# Questions and answers on a minibinder for a DUF7054 domain

Which part of the target does the binder cover? It covers a patch made mostly of neighbouring strands, with loop residues along its border. The patch mixes three kinds of chemistry: greasy leucines, positively charged lysines and an arginine, and polar asparagines and exposed backbone. A good partner therefore has to offer more than one type of side chain.

The target is a DUF7054 domain-containing protein from Pentapetalae, a group of flowering plants. The binder is a 75-residue minibinder built from helices. Both the structures and the effects on binding described here are computed estimates, and no experiment has tested them.

Target sequence: MGGFVSTPSTLQQPIETTNDSLRPSKLLFNVTIHNSLGTIKVLMLPEDNVRDLIKAVLVIYDKGKRRPLLRDTDPNCYHLHYSPYSLQSLKPNEKLKNLGSRNFFLCLKPRISSS

Starting design: PPATAADIAEFKRLLNDPAEAQRRIEEYERRHGVKLNPTPEQFAIVLDAVQHDPGARSVEDMFETAPILLEQLQQ

How does the starting design sit on this patch? In the model, three regions of the binder do the work. On helix 3, I45 lies against target K26, D48 against P24, and the backbone of H52 hydrogen-bonds to R102. In the loop that follows, D53 touches L28, hydrogen-bonds to N30 and forms a salt bridge with K41, while P54 rests on R102 and N103. On helix 4, T65 covers K41, L69 nestles among L28, K41 and L43, Q72 hydrogen-bonds to the backbone of K41 and L43, and L73 meets K26 and L43. This is the first working design, and each variant is compared with the working design of its moment.

## 1. G55Y

I wonder if you could help me understand the effect of G55Y on how well the binder is predicted to recognise the target.

Result: Predicted recognition looks essentially the same. G55 sits in the loop after helix 3 and makes only slight contact with target N30, K41 and N103. Y55 lies against N30 and T39, the binder shifts in its placement, and I45 now also reaches L43. These added contacts bring no predicted gain, and they don't explain why. The working design stays as it was.

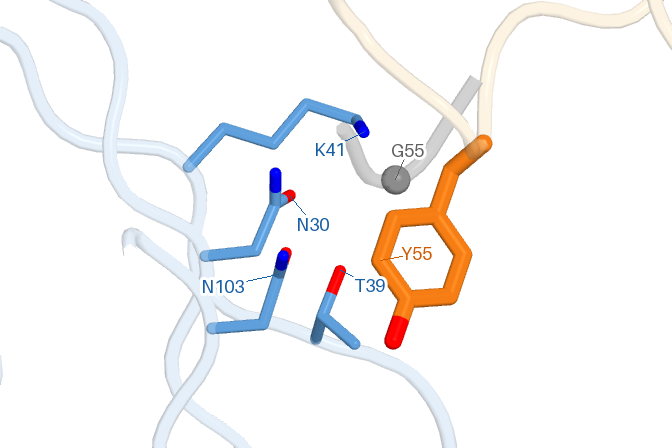
Close-up of G55Y with target residues N30, T39, K41 and N103; the old side chain is gray, the new one orange and the target's residues blue. Throughout, dashed lines are the polar contacts of just the one model drawn; the discussion ignores those that don't recur across predictions.

## 2. A49F/P54W

Is it true that A49F/P54W would leave predicted binding to the target unaffected?

Result: No, binding is predicted to drop, and by a large margin. In the working design, A49 on helix 3 just grazes target L28 and L43, and P54 in the next loop rests on R102 and N103. With both mutations, the model settles on no reliable placement, so the new contacts can't be read. Two bulky aromatic rings replacing smaller side chains may be hard to fit here, but the pair can't show which one does the harm. The variant is set aside.

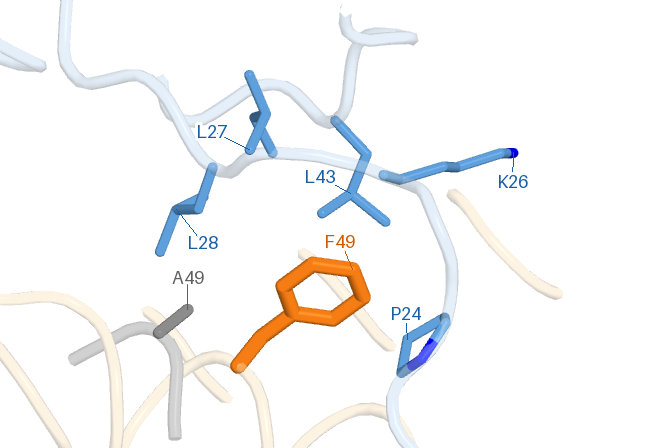
Close-up of A49F with target residues P24, K26, L27, L28 and L43.

## 3. Q72M

If the Q72M variant were made, would it be expected to lose grip on the target?

Result: Yes, its predicted grip loosens. Q72, on helix 4, uses its side chain to hydrogen-bond to the backbone of target K41 and L43. M72 is similar in length but can't make those bonds, and it only brushes K41, V42, L43 and I60 as the binder shifts. The likely reason is the loss of a polar group facing exposed backbone. The working design keeps Q72.

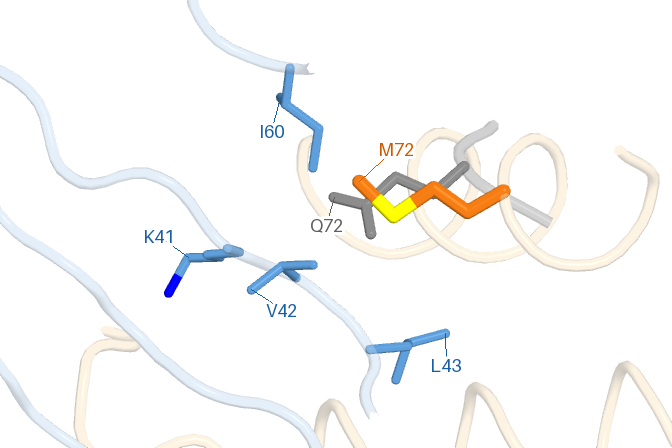
Close-up of Q72M with target residues K41, V42, L43 and I60.

## 4. I45G/D53E

Is predicted binding to the target diminished in the I45G/D53E variant?

Result: Yes, it is predicted to be greatly diminished. On helix 3, I45 lies against target K26; in the loop, D53 touches L28, hydrogen-bonds to N30 and pairs with K41. I45G removes a whole greasy side chain, while D53E keeps the negative charge but makes the side chain longer. The modelled placement is unreliable, so neither new residue has contacts to interpret. Either mutation, or both, could be responsible. The working design is unchanged.

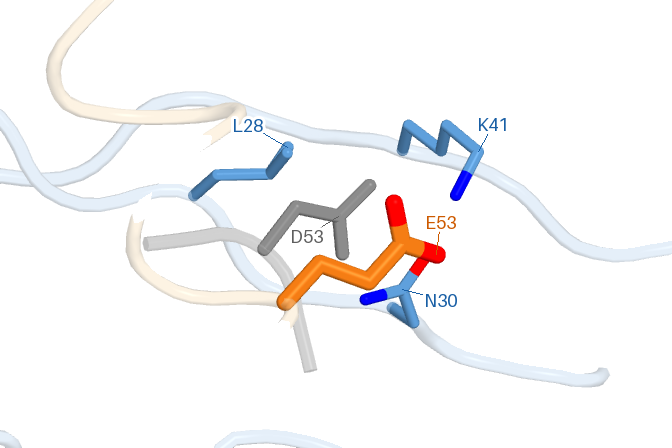
Close-up of D53E, laid onto the earlier design's pose, with target residues L28, N30 and K41.

## 5. L69I

How is the predicted thermodynamic favourability of binding affected by L69I?

Result: It is essentially unaffected. L69 sits on helix 4 among target L28, K41 and L43, and I69 touches the same three residues even though the binder shifts a little. Both side chains are greasy and of the same size, which probably explains why the swap is tolerated. With no gain predicted, L69 stays in the working design.

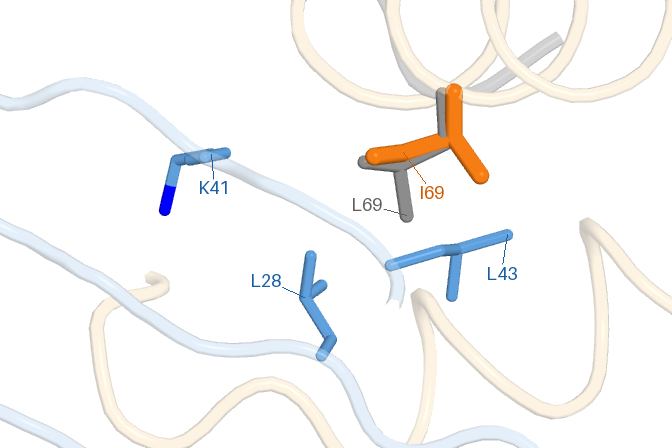
Close-up of L69I with target residues L28, K41 and L43.

## 6. I45V/L73K

I wonder if you could help me understand the effect of I45V/L73K on how well the binder is predicted to recognise the target.

Result: Predicted recognition suffers badly. I45 on helix 3 lies against target K26, and L73 on helix 4 touches both K26 and L43. I45V is a modest trim that stays greasy, whereas L73K places a positive charge where the old leucine met a lysine. Repulsion between like charges is a plausible cause, but the model gives no dependable placement and the mutations aren't separated. The working design carries on without them.

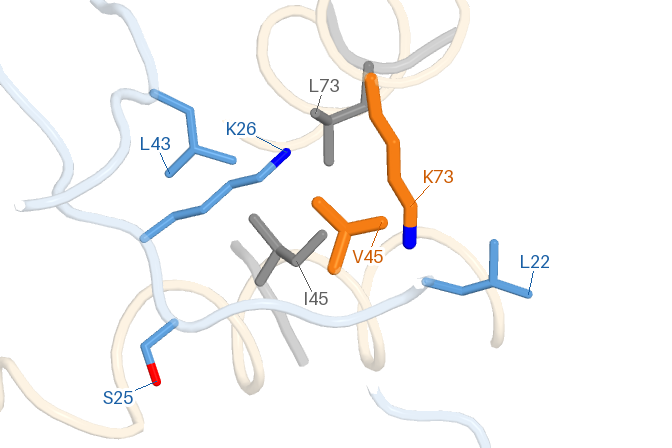
Close-up of L73K and I45V with target residues L22, S25, K26 and L43.

## 7. D53Y/L69S

Is it true that D53Y/L69S would leave predicted binding to the target unaffected?

Result: No, binding is predicted to drop sharply. D53 is the loop residue that pairs with target K41 and hydrogen-bonds to N30, while L69 on helix 4 covers L28, K41 and L43. D53Y removes a negative charge, and L69S swaps a greasy side chain for a small polar one. Either change could plausibly cost binding, but they come together and the model finds no trustworthy placement. Neither can be singled out, and neither is kept.

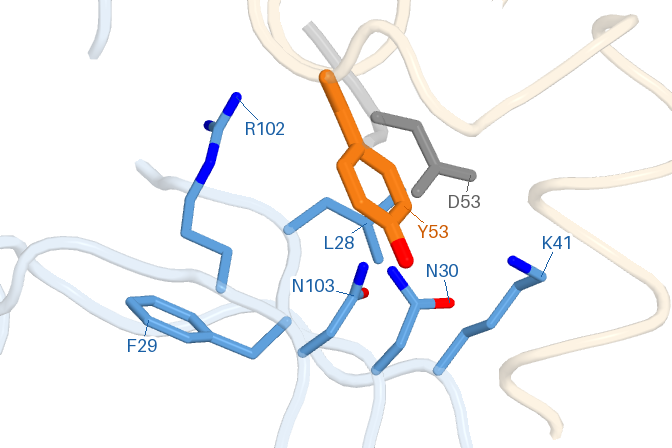
Close-up of D53Y, laid onto the earlier design's pose, with target residues L28, F29, N30, K41, R102 and N103.

## 8. D53L

If the D53L variant were made, would it be expected to lose grip on the target?

Result: Yes, its predicted grip loosens greatly. This mutation stands alone, so the drop belongs to position 53. The aspartate touches target L28, hydrogen-bonds to N30 and forms a salt bridge with K41. Leucine is greasy and uncharged, so it can't replace the polar bond or the charge pairing, which is the probable reason for the fall. The model offers no reliable placement for the variant, and D53 remains in the working design.

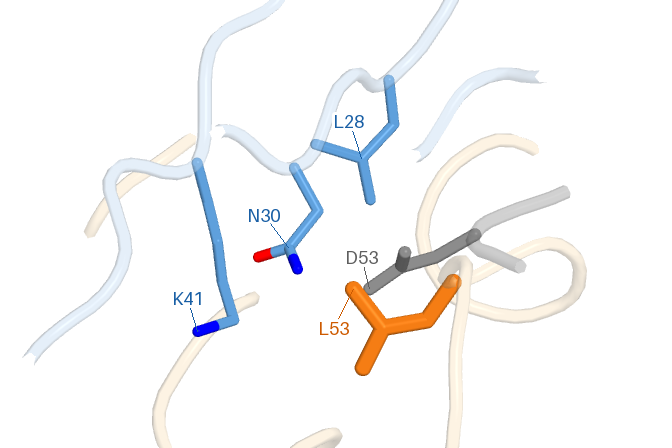
Close-up of D53L with target residues L28, N30 and K41.

## 9. H52E

Is predicted binding to the target diminished in the H52E variant?

Result: No; it is predicted to be undiminished, and not improved either. H52 lies on helix 3, and its backbone, not its side chain, hydrogen-bonds to target R102. E52 instead forms a salt bridge with R102, as suits a negative side chain beside a positive one, and the binder shifts. One contact with R102 may simply stand in for the other. The working design keeps H52.

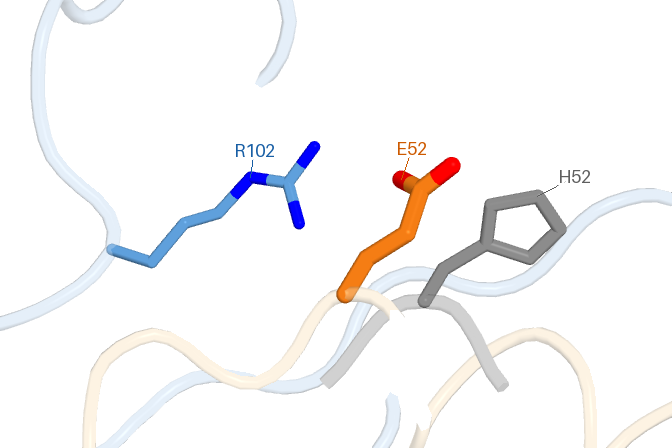
Close-up of H52E with target residue R102.

## 10. P67M

How is the predicted thermodynamic favourability of binding affected by P67M?

Result: It is essentially unaffected. P67 is on helix 4 but has no lasting contact with the target, and M67 has none either. A change away from the interface has little direct means of altering binding, which fits the result. The working design stays the same.

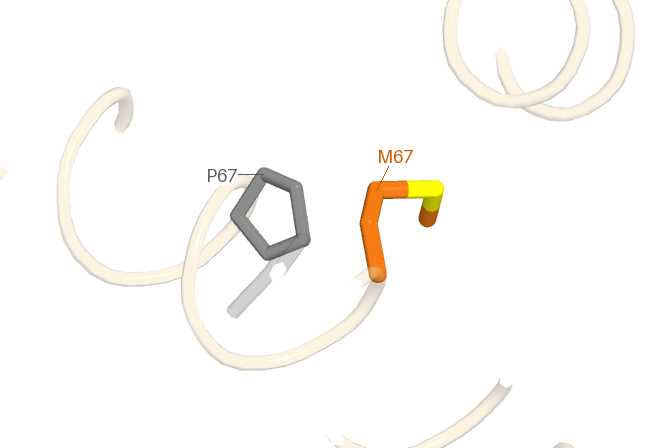
Close-up of P67M, where no target residue is close enough to be drawn.

## 11. G55W/Q75G

I wonder if you could help me understand the effect of G55W/Q75G on how well the binder is predicted to recognise the target.

Result: Predicted recognition suffers. In the loop after helix 3, G55 has only light contact with target N30, K41 and N103, whereas W55 lies against N30 and N103 and hydrogen-bonds to N103. At the binder's end, Q75 has a faint contact with K63 that G75 lacks. The binder also shifts. The gains at position 55 don't explain the decline, and the two mutations aren't tested apart. The working design is kept.

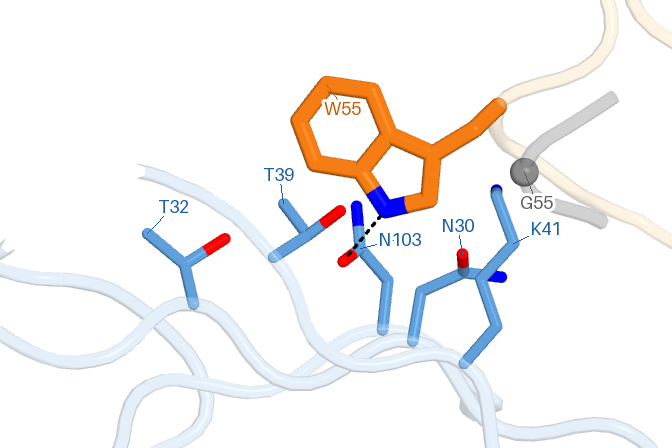
Close-up of G55W with target residues N30, T32, T39, K41 and N103.

## 12. Q72F

Is it true that Q72F would leave predicted binding to the target unaffected?

Result: No, binding is predicted to drop by a large margin. Q72 on helix 4 hydrogen-bonds through its side chain to the backbone of target K41 and L43. Phenylalanine is aromatic and greasy and can't form those bonds, so their loss is the likely cause. No reliable placement emerges from the model, leaving F72 without contacts to read. Q72 stays.

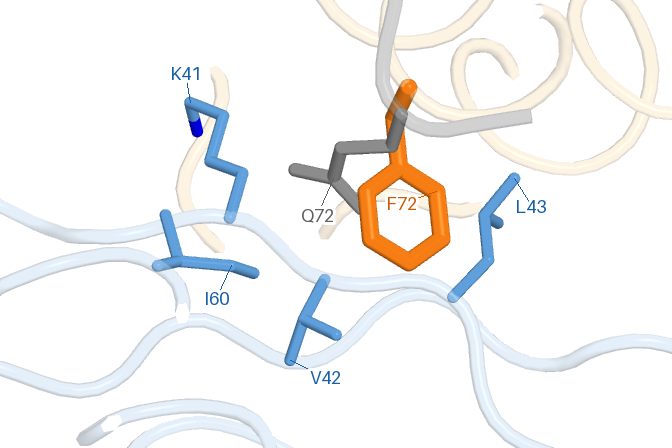
Close-up of Q72F with target residues K41, V42, L43 and I60.

## 13. Q72V

If the Q72V variant were made, would it be expected to lose grip on the target?

Result: Yes, its predicted grip loosens greatly. The same helix 4 glutamine, with its bonds to the backbone of target K41 and L43, gives way to a shorter, greasy valine. Once more the polar group is gone, and once more this is the probable reason. The modelled placement is too uncertain to show what V72 touches. The working design retains Q72.

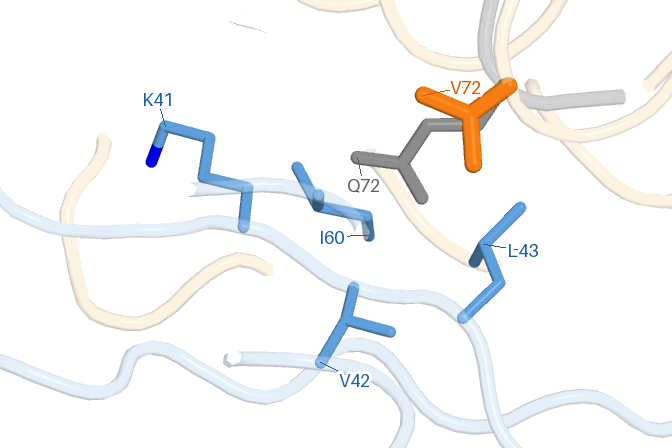
Close-up of Q72V with target residues K41, V42, L43 and I60.

## 14. G55T

Is predicted binding to the target diminished in the G55T variant?

Result: No, it is predicted to be undiminished, though no stronger. The loop residue G55 has only slight contact with target N30, K41 and N103. T55 lies against N30 and hydrogen-bonds to K41, and the binder shifts. Why the extra bond brings no benefit isn't clear from the contacts. G55 remains in the working design.

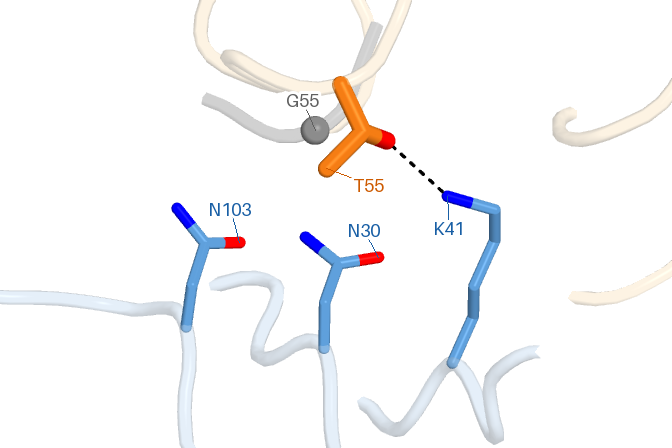
Close-up of G55T with target residues N30, K41 and N103.

## 15. A49Q

How is the predicted thermodynamic favourability of binding affected by A49Q?

Result: It goes up, a plain improvement. A49 on helix 3 only grazes target L28 and L43. Q49 hydrogen-bonds to the backbone of K26 and L28 and to R102, and lies against K26, L27 and L43. A longer, polar side chain probably suits this spot because it can meet exposed backbone while covering its neighbours. As the binder shifts, D61 gains a salt bridge with K41 and L73 loses its contact with K26. This variant becomes the working design.

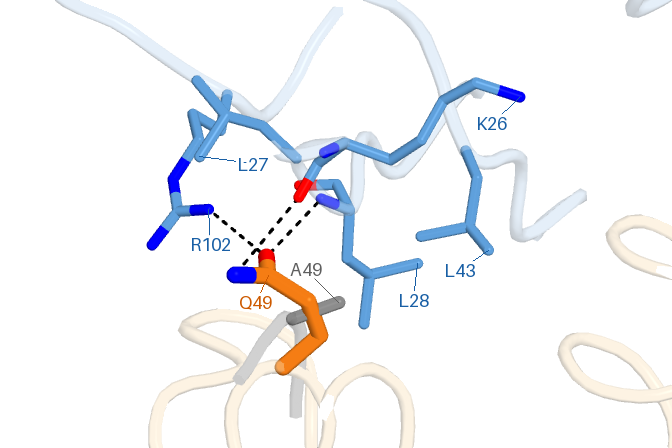
Close-up of A49Q with target residues K26, L27, L28, L43 and R102.

## 16. L47E/G55E

I wonder if you could help me understand the effect of L47E/G55E, made on the design carrying A49Q, on how well the binder is predicted to recognise the target.

Result: Predicted recognition improves, again plainly. L47 on helix 3 has no lasting contact with the target, and neither does E47. In the loop, G55 has only light contact with N30, K41 and N103, while E55 lies against N30 and N103 and hydrogen-bonds to N103. P54 gains contact with N103, and D61 loses its salt bridge with K41. The new contacts at E55 may help, but the mutations come together, so the credit can't be divided. Both join A49Q in the working design.

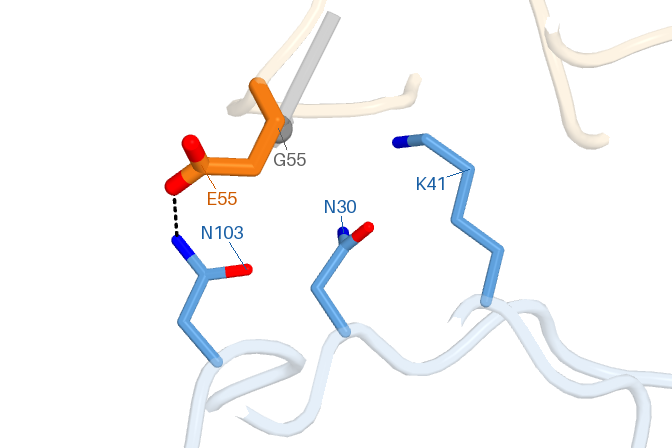
Close-up of G55E with target residues N30, K41 and N103.

## The final design

Which design is predicted to be best overall? It is the last variant, carrying L47E, A49Q and G55E, and it is predicted to bind far better than the starting design.

Final design: PPATAADIAEFKRLLNDPAEAQRRIEEYERRHGVKLNPTPEQFAIVEDQVQHDPEARSVEDMFETAPILLEQLQQ

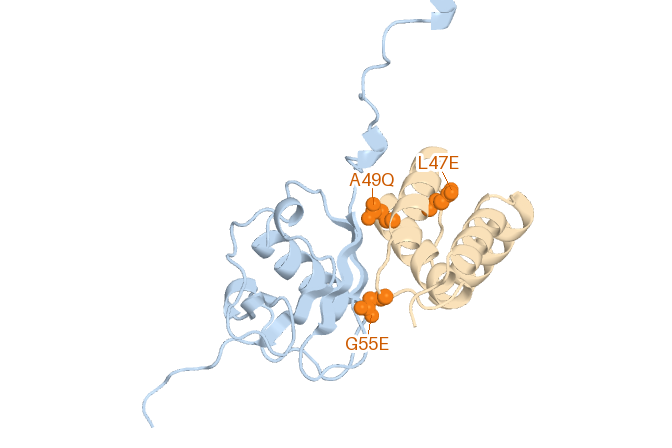
The whole final complex, with the target pale blue, the binder pale orange and the side chains that differ from the start shown as orange spheres.

## What does this target want from a binder?

The predictions favor a polar side chain at position 72, where glutamine bonds to the backbone of target K41 and L43. Methionine, phenylalanine and valine each do worse there on their own. They also favor the negative charge of D53, facing K41 and N30: leucine alone is strongly unfavorable, while glutamate and tyrosine were tried only alongside other mutations and remain unresolved.

At position 49, glutamine is favored for reaching the backbone of K26 and L28 as well as R102. Phenylalanine there fell in a pair, so its own effect is unknown. Position 69 calls for a greasy side chain against L28 and L43, with leucine and isoleucine about equal; serine's part in a failed pair is unproven. L73 also touches L43, and a lysine there is a doubtful choice so close to K26, though it too was tested only in company.

Position 55 tolerates tyrosine and threonine without gain. Glutamate there is part of an improved pair and tryptophan part of a weaker one, so glutamate is a promising choice but not a proven one. The broader lesson is to match polar side chains to exposed backbone, negative charge to the lysines, and greasy side chains to the leucines. More contact alone is not a reliable guide, since several variants here gain contacts without any predicted benefit.